Mutational analysis of a nanobody designed against a nuclear transport factor 2 family protein

The target was a nuclear transport factor 2 family protein from Pseudomonadota: MTAMDFRNLLLLRLEIEALNSEFAYLIDHDQSERVADLFTVDGVYGRSTGGRSVGREAIRNSYSLRKDNGPRTARHIFSNLRLTPLDDGRVGGSCVLTLFAKDGLPPHPADPMVVADYDDIYECGDDGRWRFKERIITWIFVREGASSPLALGAGQEKR

The starting nanobody, numbered sequentially along its chain, was: QVQLVETGGGLVQPGGSLRLSCAASGFNFFWHAVGWARQVPGKGLEWVSYIAIFNITKYQDSVKGRFTISRDNAKSTVYLQMNSLKPEDTAVYYCATFGTDSDDRIVIRSWGQGTQVTVSS

Structure prediction before any mutation:
Amino acid sequence: MTAMDFRNLLLLRLEIEALNSEFAYLIDHDQSERVADLFTVDGVYGRSTGGRSVGREAIRNSYSLRKDNGPRTARHIFSNLRLTPLDDGRVGGSCVLTLFAKDGLPPHPADPMVVADYDDIYECGDDGRWRFKERIITWIFVREGASSPLALGAGQEKR
Amino acid sequence: QVQLVETGGGLVQPGGSLRLSCAASGFNFFWHAVGWARQVPGKGLEWVSYIAIFNITKYQDSVKGRFTISRDNAKSTVYLQMNSLKPEDTAVYYCATFGTDSDDRIVIRSWGQGTQVTVSS
């Protein structure tokens, strides 16, 4: 592997990290309707067990249905990004979500609501932009008494 | 703008060899699966071989063991060494980029003008 090839691998990782940071930013700063633009047209978002949104517009609609009574504070923190090459030109990946979320205005107690795994497939479009082809969340730790962990994506039921 | 320019086609006898070259520009060559597709007379466009990210190579069964794909990322160039050529390899060969459809099947996204390969005695 040449020095140029190594630089391109580092740039790829930075692009994926930037995509994940944008995902978190949009949700955490009241722009969740724009999260769908980070997915491919036929992208999939959802849970390992339960409903999934199939297609960018289904993903956009799922975030529109998350309108809540009053303000909500959230911070999505990802870590431990691991990328796995696929033989069709896509990139598989995983990372850990630590989610702090609570209804109402900050500040709140500093304990996470969920620690979850993301399992992802990424794709570079003809426009040179990396997007989620698939993002699947699996809950690993859930704070006792958390009332709205289902507000994380497709197929969510309110209440 | 994706640009893909093929060279190296021609007429060769059965059992012979050809080496195709493709100069690529207008996209990040390293981030894309790049390679070759062909259009055999009377058939649609089908993928032949590609190199994915991380230098993973794939070949259609009909060419495996006879064709070798390689690339030079510094020159944004992909090559196809075709050995032991058969009359059924006669086709227009296109340099191409590859992706997947909604069923995760390999699809050809962009391709060049093509270069004719004719295997005939």
């Amino acid at each position: 592997m040449t020095a140029m090839d190594f630089r391109n691998l580092l740039l790829l990782r930075l692009e994926i990290e930037a995509l994940n940071s944008e995902f978190a930013y949009l949700i955490d700063h009241d722009q969740s309707e724009r999260v769908a633009d980070l997915f491919t047209v036929d992208g999939v978002y959802g849970r390992s067990t339960g409903g999934r949104s199939v297609g960018r517009e289904a993903i956009r609609n799922s975030y529109s249905l998350r309108k809540d009574n009053g303000p909500r504070t959230a911070r999505h923190i990802f870590s431990n990004l691991r990328l796995t090459p696929l033989d069709d030109g896509r990139v598989g990946g995983s990372c850990v979500l630590t989610l702090f979320a609570k209804d109402g205005l900050p500040p709140h107690p500093a304990d996470p609501m969920v620690v979850a795994d993301y399992d992802d497939i990424y794709e570079c479009g003809d426009d040179g932009r990396w997007r989620f082809k698939e993002r699947i969340i699996t809950w690993i730790f859930v704070r006792e008494g958390a009332s709205s962990p289902l507000a994380l994506g497709a197929g969510q039921e309110k209440r | 703008q994706v640009q893909l320019v093929e060279t190296g086609g021609g007429l060769v006898q059965p059992g012979g060899s050809l080496r195709l070259s493709c100069a690529a520009s207008g996209f990040n060559f390293f981030w894309h699966a790049v390679g070759w597709a062909r259009q055999v007379p009377g058939k649609g466009l089908e993928w032949v071989s590609y190199i994915a990210i991380f230098n993973i190579t794939k070949y259609q069964d009909s060419v495996k063991g006879r064709f070798t794909i390689s690339r030079d990322n510094a020159k944004s160039t992909v090559y196809l060494q075709m050995n032991s050529l058969k009359p059924e390899d006669t086709a227009v060969y296109y340099c191409a980029t590859f992706g997947t459809d909604s069923d995760d099947r390999i699809v050809i996204r962009s391709w060049g003008q093509g270069t004719q390969v004719t295997v005939s005695s």

All structures were computed, and every effect on binding is a prediction drawn from them rather than a measurement.

In comparison to the starting design, the variant carrying Ser102Thr showed a loss of predicted affinity. Ser102, in CDR3, had rested against target Asp42 in a loop. Threonine keeps the hydroxyl but adds a methyl branch, which may have crowded this spot, although the variant had no reliable pose in which to check. Serine was retained.

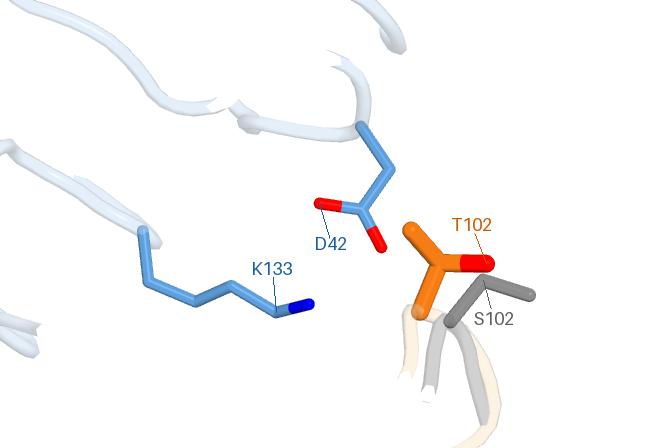
Ser102Thr laid onto the earlier pose near target Asp42 and Lys133, with the old side chain gray, the new one orange and target residues blue. Each close-up shows one of several predicted models, with close polar atoms joined by dashes; the text follows the consensus of the predictions, so the two can differ.

Once Trp31Phe/Ala33Arg/Ile56Phe was made, the binder was predicted to grip the target far more tightly. In CDR1, Phe31 gave up the tryptophan's hydrogen bond to the backbone of target Asn8, but kept its contacts with Leu11, Leu12, Glu15 and Trp130 and added Cys124, a largely nonpolar patch suited to a phenyl ring. Where Ala33 had only grazed the target, Arg33 reached the Asp88 backbone with a hydrogen bond, despite the nearby positive charge of target Arg90. In CDR2, Phe56 kept the isoleucine's contact with target Asp87 but not with Pro85. The individual contributions could not be separated, and all three mutations were carried forward.

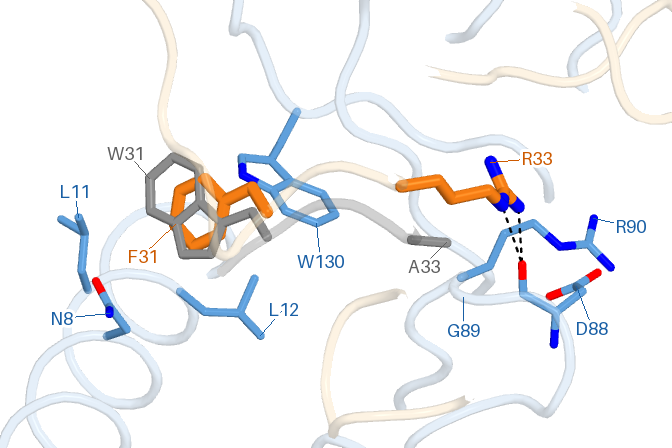
Trp31Phe and Ala33Arg with target Asn8, Leu11, Leu12, Asp88, Arg90 and Trp130.

Phe31Trp/Arg33Pro/Phe56Ile rendered the binder far less potent in the prediction than the best design so far, and no dependable pose emerged. Two of the mutations restored starting residues. The third put proline at position 33, which could not supply arginine's hydrogen bond to target Asp88 and may also have strained the binder's backbone.

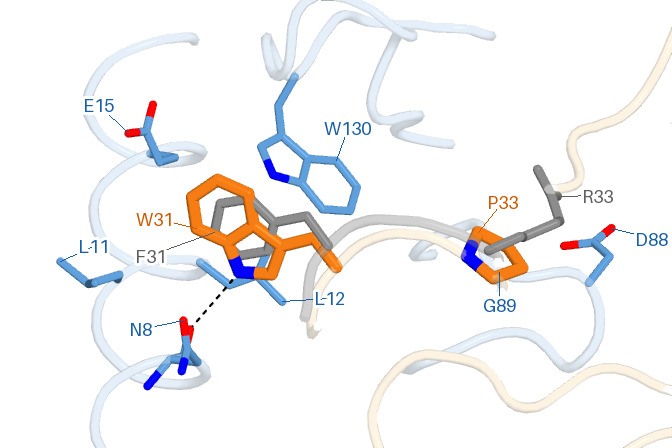
Phe31Trp and Arg33Pro with target Leu11, Leu12, Glu15, Asp88 and Trp130.

The binder was next altered by Phe30Lys/Arg33Asp/Arg109His, and its modelled grip was greatly loosened. Phe30 in CDR1 had lain against target Asn8 and Leu9, and Arg109 in CDR3 had formed a salt bridge with target Asp126. The new pose was uncertain, but removing two arginines and placing a carboxylate near target Asp88 plausibly suited these acidic loops poorly.

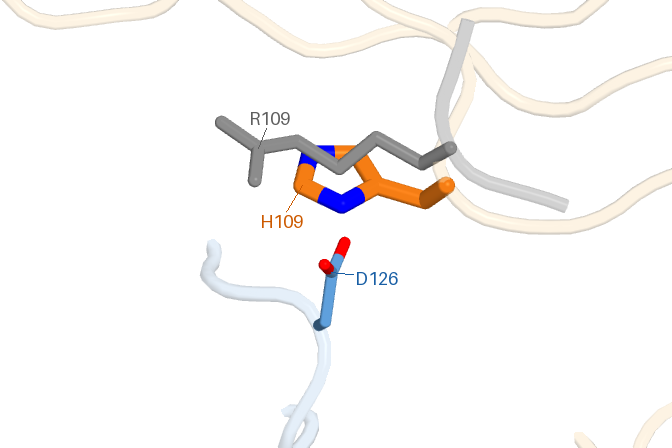
Arg109His laid onto the earlier pose beside target Asp126.

Introduced alone, Ala52Gly was a predicted improvement for binding. Ala52, in CDR2, had pressed against target Gly89, whereas glycine only brushed it. Binder Arg33 now packed against target Gly89 and Arg90, and binder Lys58 against Asp88, although Thr100 lost a hydrogen bond to target Glu123. Removing the methyl group may have let neighboring residues settle closer. This variant became the best design so far.

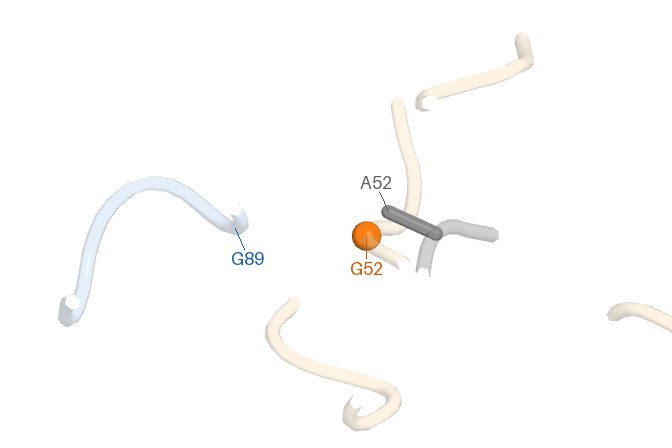
Ala52Gly beside target Gly89.

When Phe54Leu was made, predicted recognition of the target deteriorated. Phe54, in CDR2, had covered target Leu9, Pro85 and Val91, where a helix meets the strands. Leucine kept the first two but fell short of Val91, suggesting that the broader ring filled this hydrophobic surface better. Phenylalanine stayed.

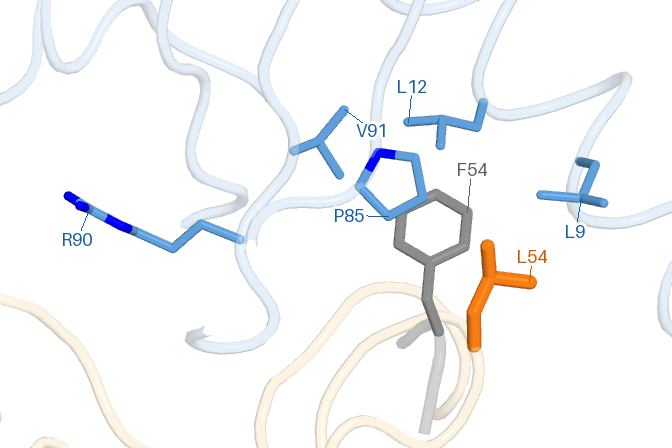
Phe54Leu with target Leu9, Leu12, Pro85 and Val91.

In comparison to the best design so far, the binder carrying Asn28Val showed essentially no change in computed affinity. Asn28, in CDR1, had only skimmed target Asn8, and valine made no lasting contact, as befits a position at the rim. Binder Thr100 regained its hydrogen bond to target Glu123 without evident benefit, and the mutation was set aside.

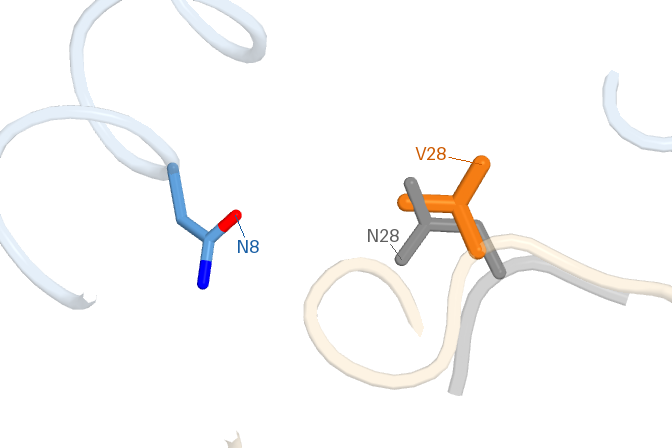
Asn28Val near target Asn8.

Once Arg105Glu was made, the binder was expected to hold the target about as tightly as before. Neither side chain at this CDR3 position kept contact with the target, which probably explains why a charge reversal was tolerated. Binder Thr100 picked up contacts with target Glu123 and Lys133, but the variant was not adopted.

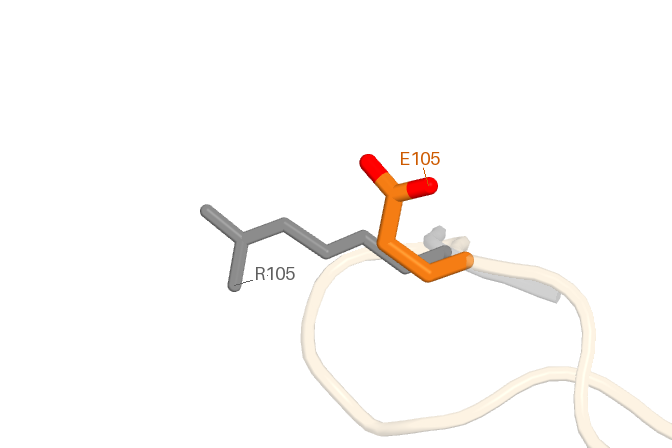
Arg105Glu, with no target residue close enough to be drawn.

Gly52Asp/Ile53Val/Gly99Ile made the binder a far weaker predicted partner, with no trustworthy pose. Gly52 and, in CDR3, Gly99 had sat just off target Gly89 and Glu123, respectively, while Ile53 in CDR2 had leaned on target Trp130. Larger residues may not have fitted in place of the glycines, and valine may have been too short to reach the tryptophan.

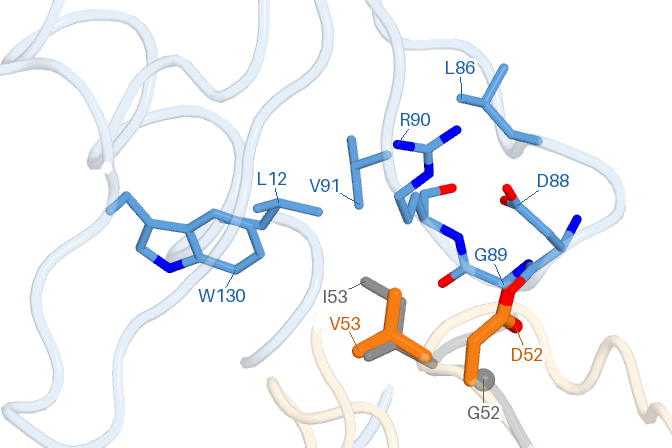
Ile53Val and Gly52Asp laid onto the earlier pose near target Leu12, Asp88, Gly89 and Trp130.

The binder was altered by Phe30Tyr/His32Met/Ser102Tyr, which loosened its predicted grip considerably. Phe30 had contacted target Asn8 and Leu9, His32 in CDR1 had touched Cys124, and the backbone of Ser102 had hydrogen-bonded to Asp42. None of the replacements held a steady contact. The pose shifted, parting binder Phe31 from target Glu15 and Phe54 from Val91, perhaps because of the added bulk.

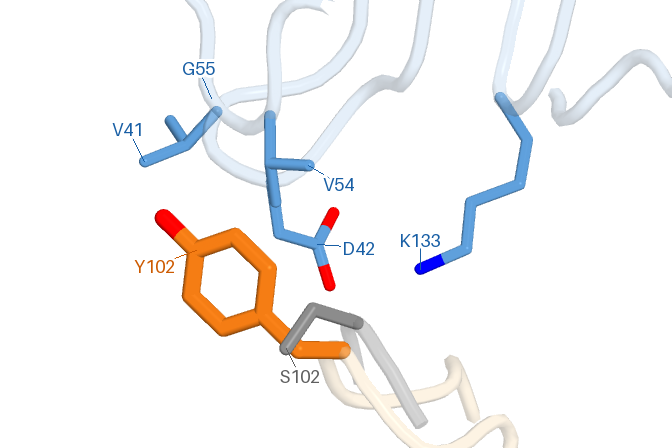
Ser102Tyr with target Val41, Asp42, Val54 and Lys133.

Introduced together, Asn28Ser/Phe30Tyr/Arg33Gln/Phe54Met were a large setback for modelled binding. The marginal contact of Asn28 seemed unlikely to matter. The other mutations, however, added a hydroxyl to the ring near target Leu9, removed the arginine that engaged Asp88, Gly89 and Arg90, and replaced the ring over Pro85 with a flexible chain. With the pose unresolved, no single cause could be assigned.

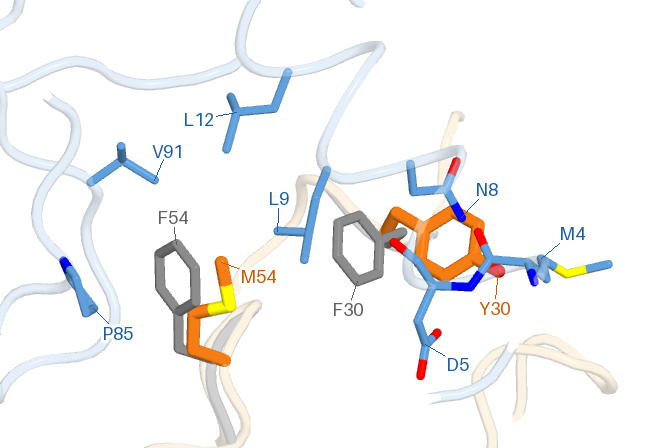
Phe54Met and Phe30Tyr laid onto the earlier pose near target Asn8, Leu9, Pro85 and Val91.

With Phe30Leu/Gly52Ala/Phe56His/Ser102Leu, computed recognition deteriorated sharply, and the binder could not be placed with confidence. Phe56 had by then spread across target Pro85, Leu86, Asp87 and Gly89, a stretch that the smaller, more polar histidine may have covered poorly. The variant also lost the ring against target Asn8 and Leu9, put a hydrophobic group beside Asp42 and restored the methyl group by Gly89, any of which could have contributed.

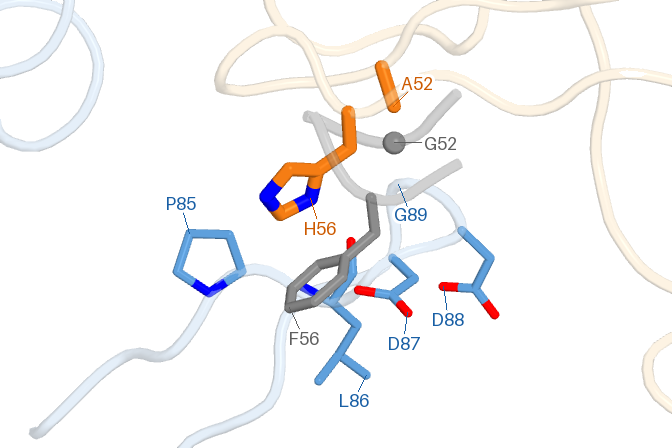
Phe56His and Gly52Ala with target Pro85, Leu86, Asp87, Asp88 and Gly89.

Relative to the best design so far, the binder carrying Ile53Leu/Ser102Asp/Arg109Ser showed a large loss of predicted affinity and no settled pose. Leucine reshaped the side chain touching target Trp130, and Asp102 brought a like charge toward target Asp42. Arg109 had only skirted the target from Glu123 to Asp126, but its charge may still have helped near these acidic residues.

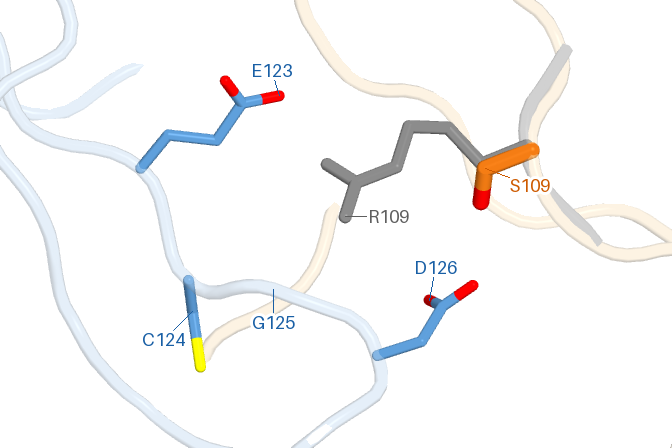
Arg109Ser laid onto the earlier pose beside target Glu123, Cys124, Gly125 and Asp126.

Once Asn28Val/His32Lys/Gly52Ala/Thr100Leu was made, the binder was predicted to grip more tightly. Lys32 kept the histidine's contact with target Cys124 and added hydrogen bonds to the backbone of Gly125 and Asp126, a good use of its long reach and terminal amine. In CDR3, Leu100 packed against target Asp88 and Arg90, whereas the backbone of Thr100 had bonded to Lys133. Val28 grazed target Leu11, and Ala52 grazed Gly89. Binder Ile53 and Phe54 both gained contact with target Leu12, though Phe54 left Val91. Since valine had earlier been neutral and alanine less favorable than glycine, Lys32 and Leu100 were the likelier sources of the gain, but neither was tested alone. All four mutations were carried forward.

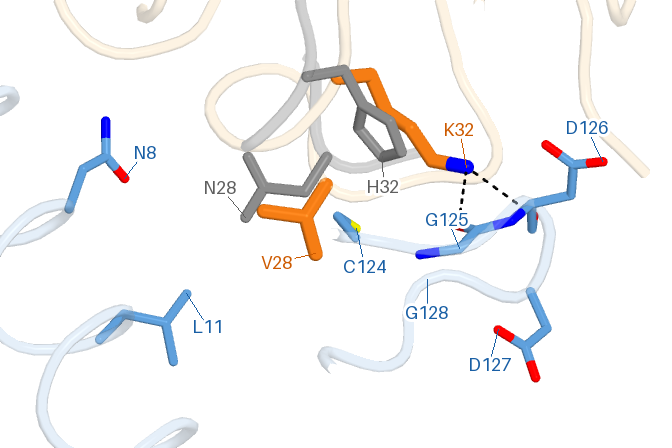
His32Lys and Asn28Val with target Asn8, Leu11, Cys124, Gly125 and Asp126.

Phe30Ser rendered the binder far less potent in the model. Phe30 had packed against target Asn8, and serine kept that contact and even added a hydrogen bond, so the contacts did not explain the loss. The ring may have shielded the helix surface or supported the shape of CDR1, and it was retained.

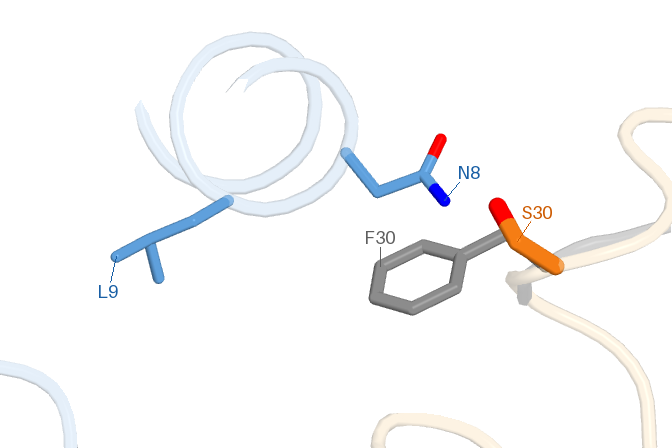
Phe30Ser with target Asn8 and Leu9.

The binder was altered by Ile53Val/Phe54Asp/Phe56Met, and its predicted hold was much weakened, leaving no credible pose. These CDR2 residues had together covered target Leu9, Leu12, Trp130, Gly89 and the stretch from Pro85 to Asp87. Placing a charged aspartate against leucines and proline was probably costly, though the shorter valine and the missing ring at position 56 may have added to the effect.

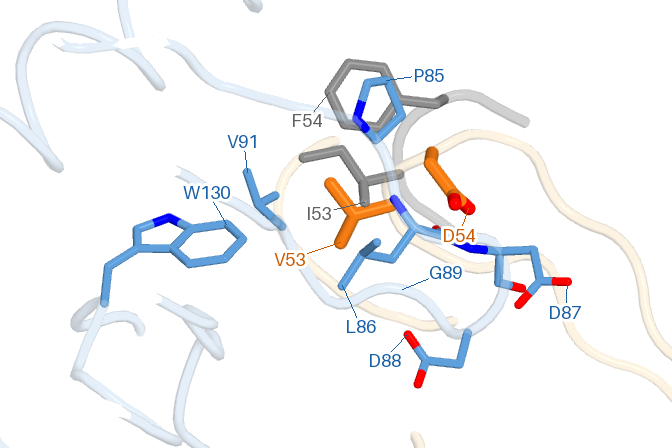
Phe54Asp and Ile53Val laid onto the earlier pose near target Pro85, Gly89, Val91 and Trp130.

Introduced into the best design so far, Phe30His/Phe54Leu/Arg109Lys was a major setback for predicted binding. His30 still touched target Asn8, while Leu54 kept Leu9 and Pro85 but exchanged Leu12 for Asp5. Lys109 lay against target Asp126 without the arginine's salt bridge. Binder Lys32 traded its hydrogen bond to that residue's backbone for a salt bridge, and Lys58 paired with target Asp87, but these ion pairs apparently did not make up for what was lost.

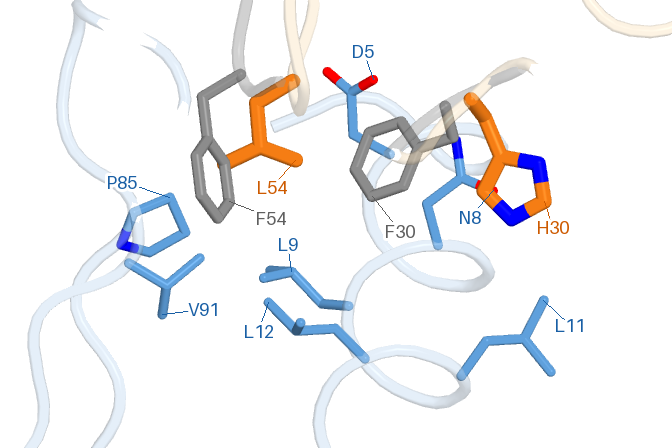
Phe54Leu and Phe30His with target Asp5, Asn8, Leu9, Leu12 and Pro85.

The best design overall therefore differed from the start by Asn28Val/Trp31Phe/His32Lys/Ala33Arg/Ile56Phe/Thr100Leu, with position 52 back at alanine. It had a confidently modelled interface and far stronger predicted binding than the starting design. Its sequence was: QVQLVETGGGLVQPGGSLRLSCAASGFVFFFKRVGWARQVPGKGLEWVSYIAIFNFTKYQDSVKGRFTISRDNAKSTVYLQMNSLKPEDTAVYYCATFGLDSDDRIVIRSWGQGTQVTVSS

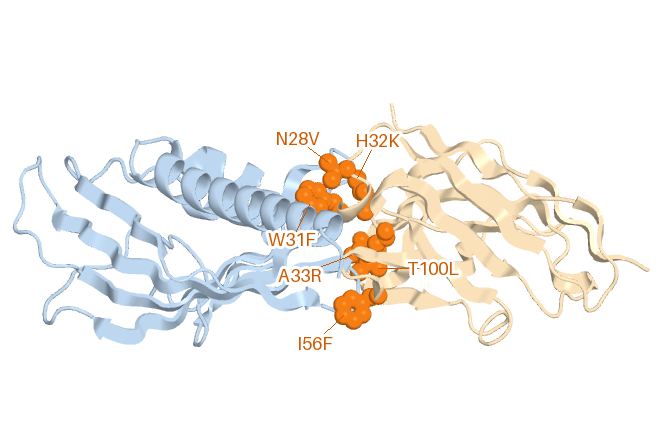
The final complex, with the target pale blue, the binder pale orange and side chains that differ from the start as orange spheres.

Taken together, the predictions favored a hydrophobic center on the binder. Phe31, Ile53 and Phe54 covered the target surface formed by Leu9, Leu11, Leu12, Pro85 and Trp130, with Phe30 against Asn8 and Phe56 along Pro85 to Asp87. Single mutations supported phenylalanine at positions 30 and 54, whereas the evidence for the others came from combinations.

Around this center, the predictions favored long, positively charged binder side chains at the target's acidic loops. Arg33 reached the Asp88 backbone and Glu123, Lys32 the backbone of Gly125 and Asp126, and Arg109 the Asp126 side chain. Target Arg90 was met by a salt bridge from binder Asp104 and by packing from Leu100. Small residues were preferred at binder positions 52 and 102, glycine or alanine at the first and serine at the second, while positions 28 and 105 tolerated the changes tried. The predictions argued against shrinking the central rings or making them polar, enlarging residue 102, and putting negative charge against the hydrophobic patch or the target's aspartates.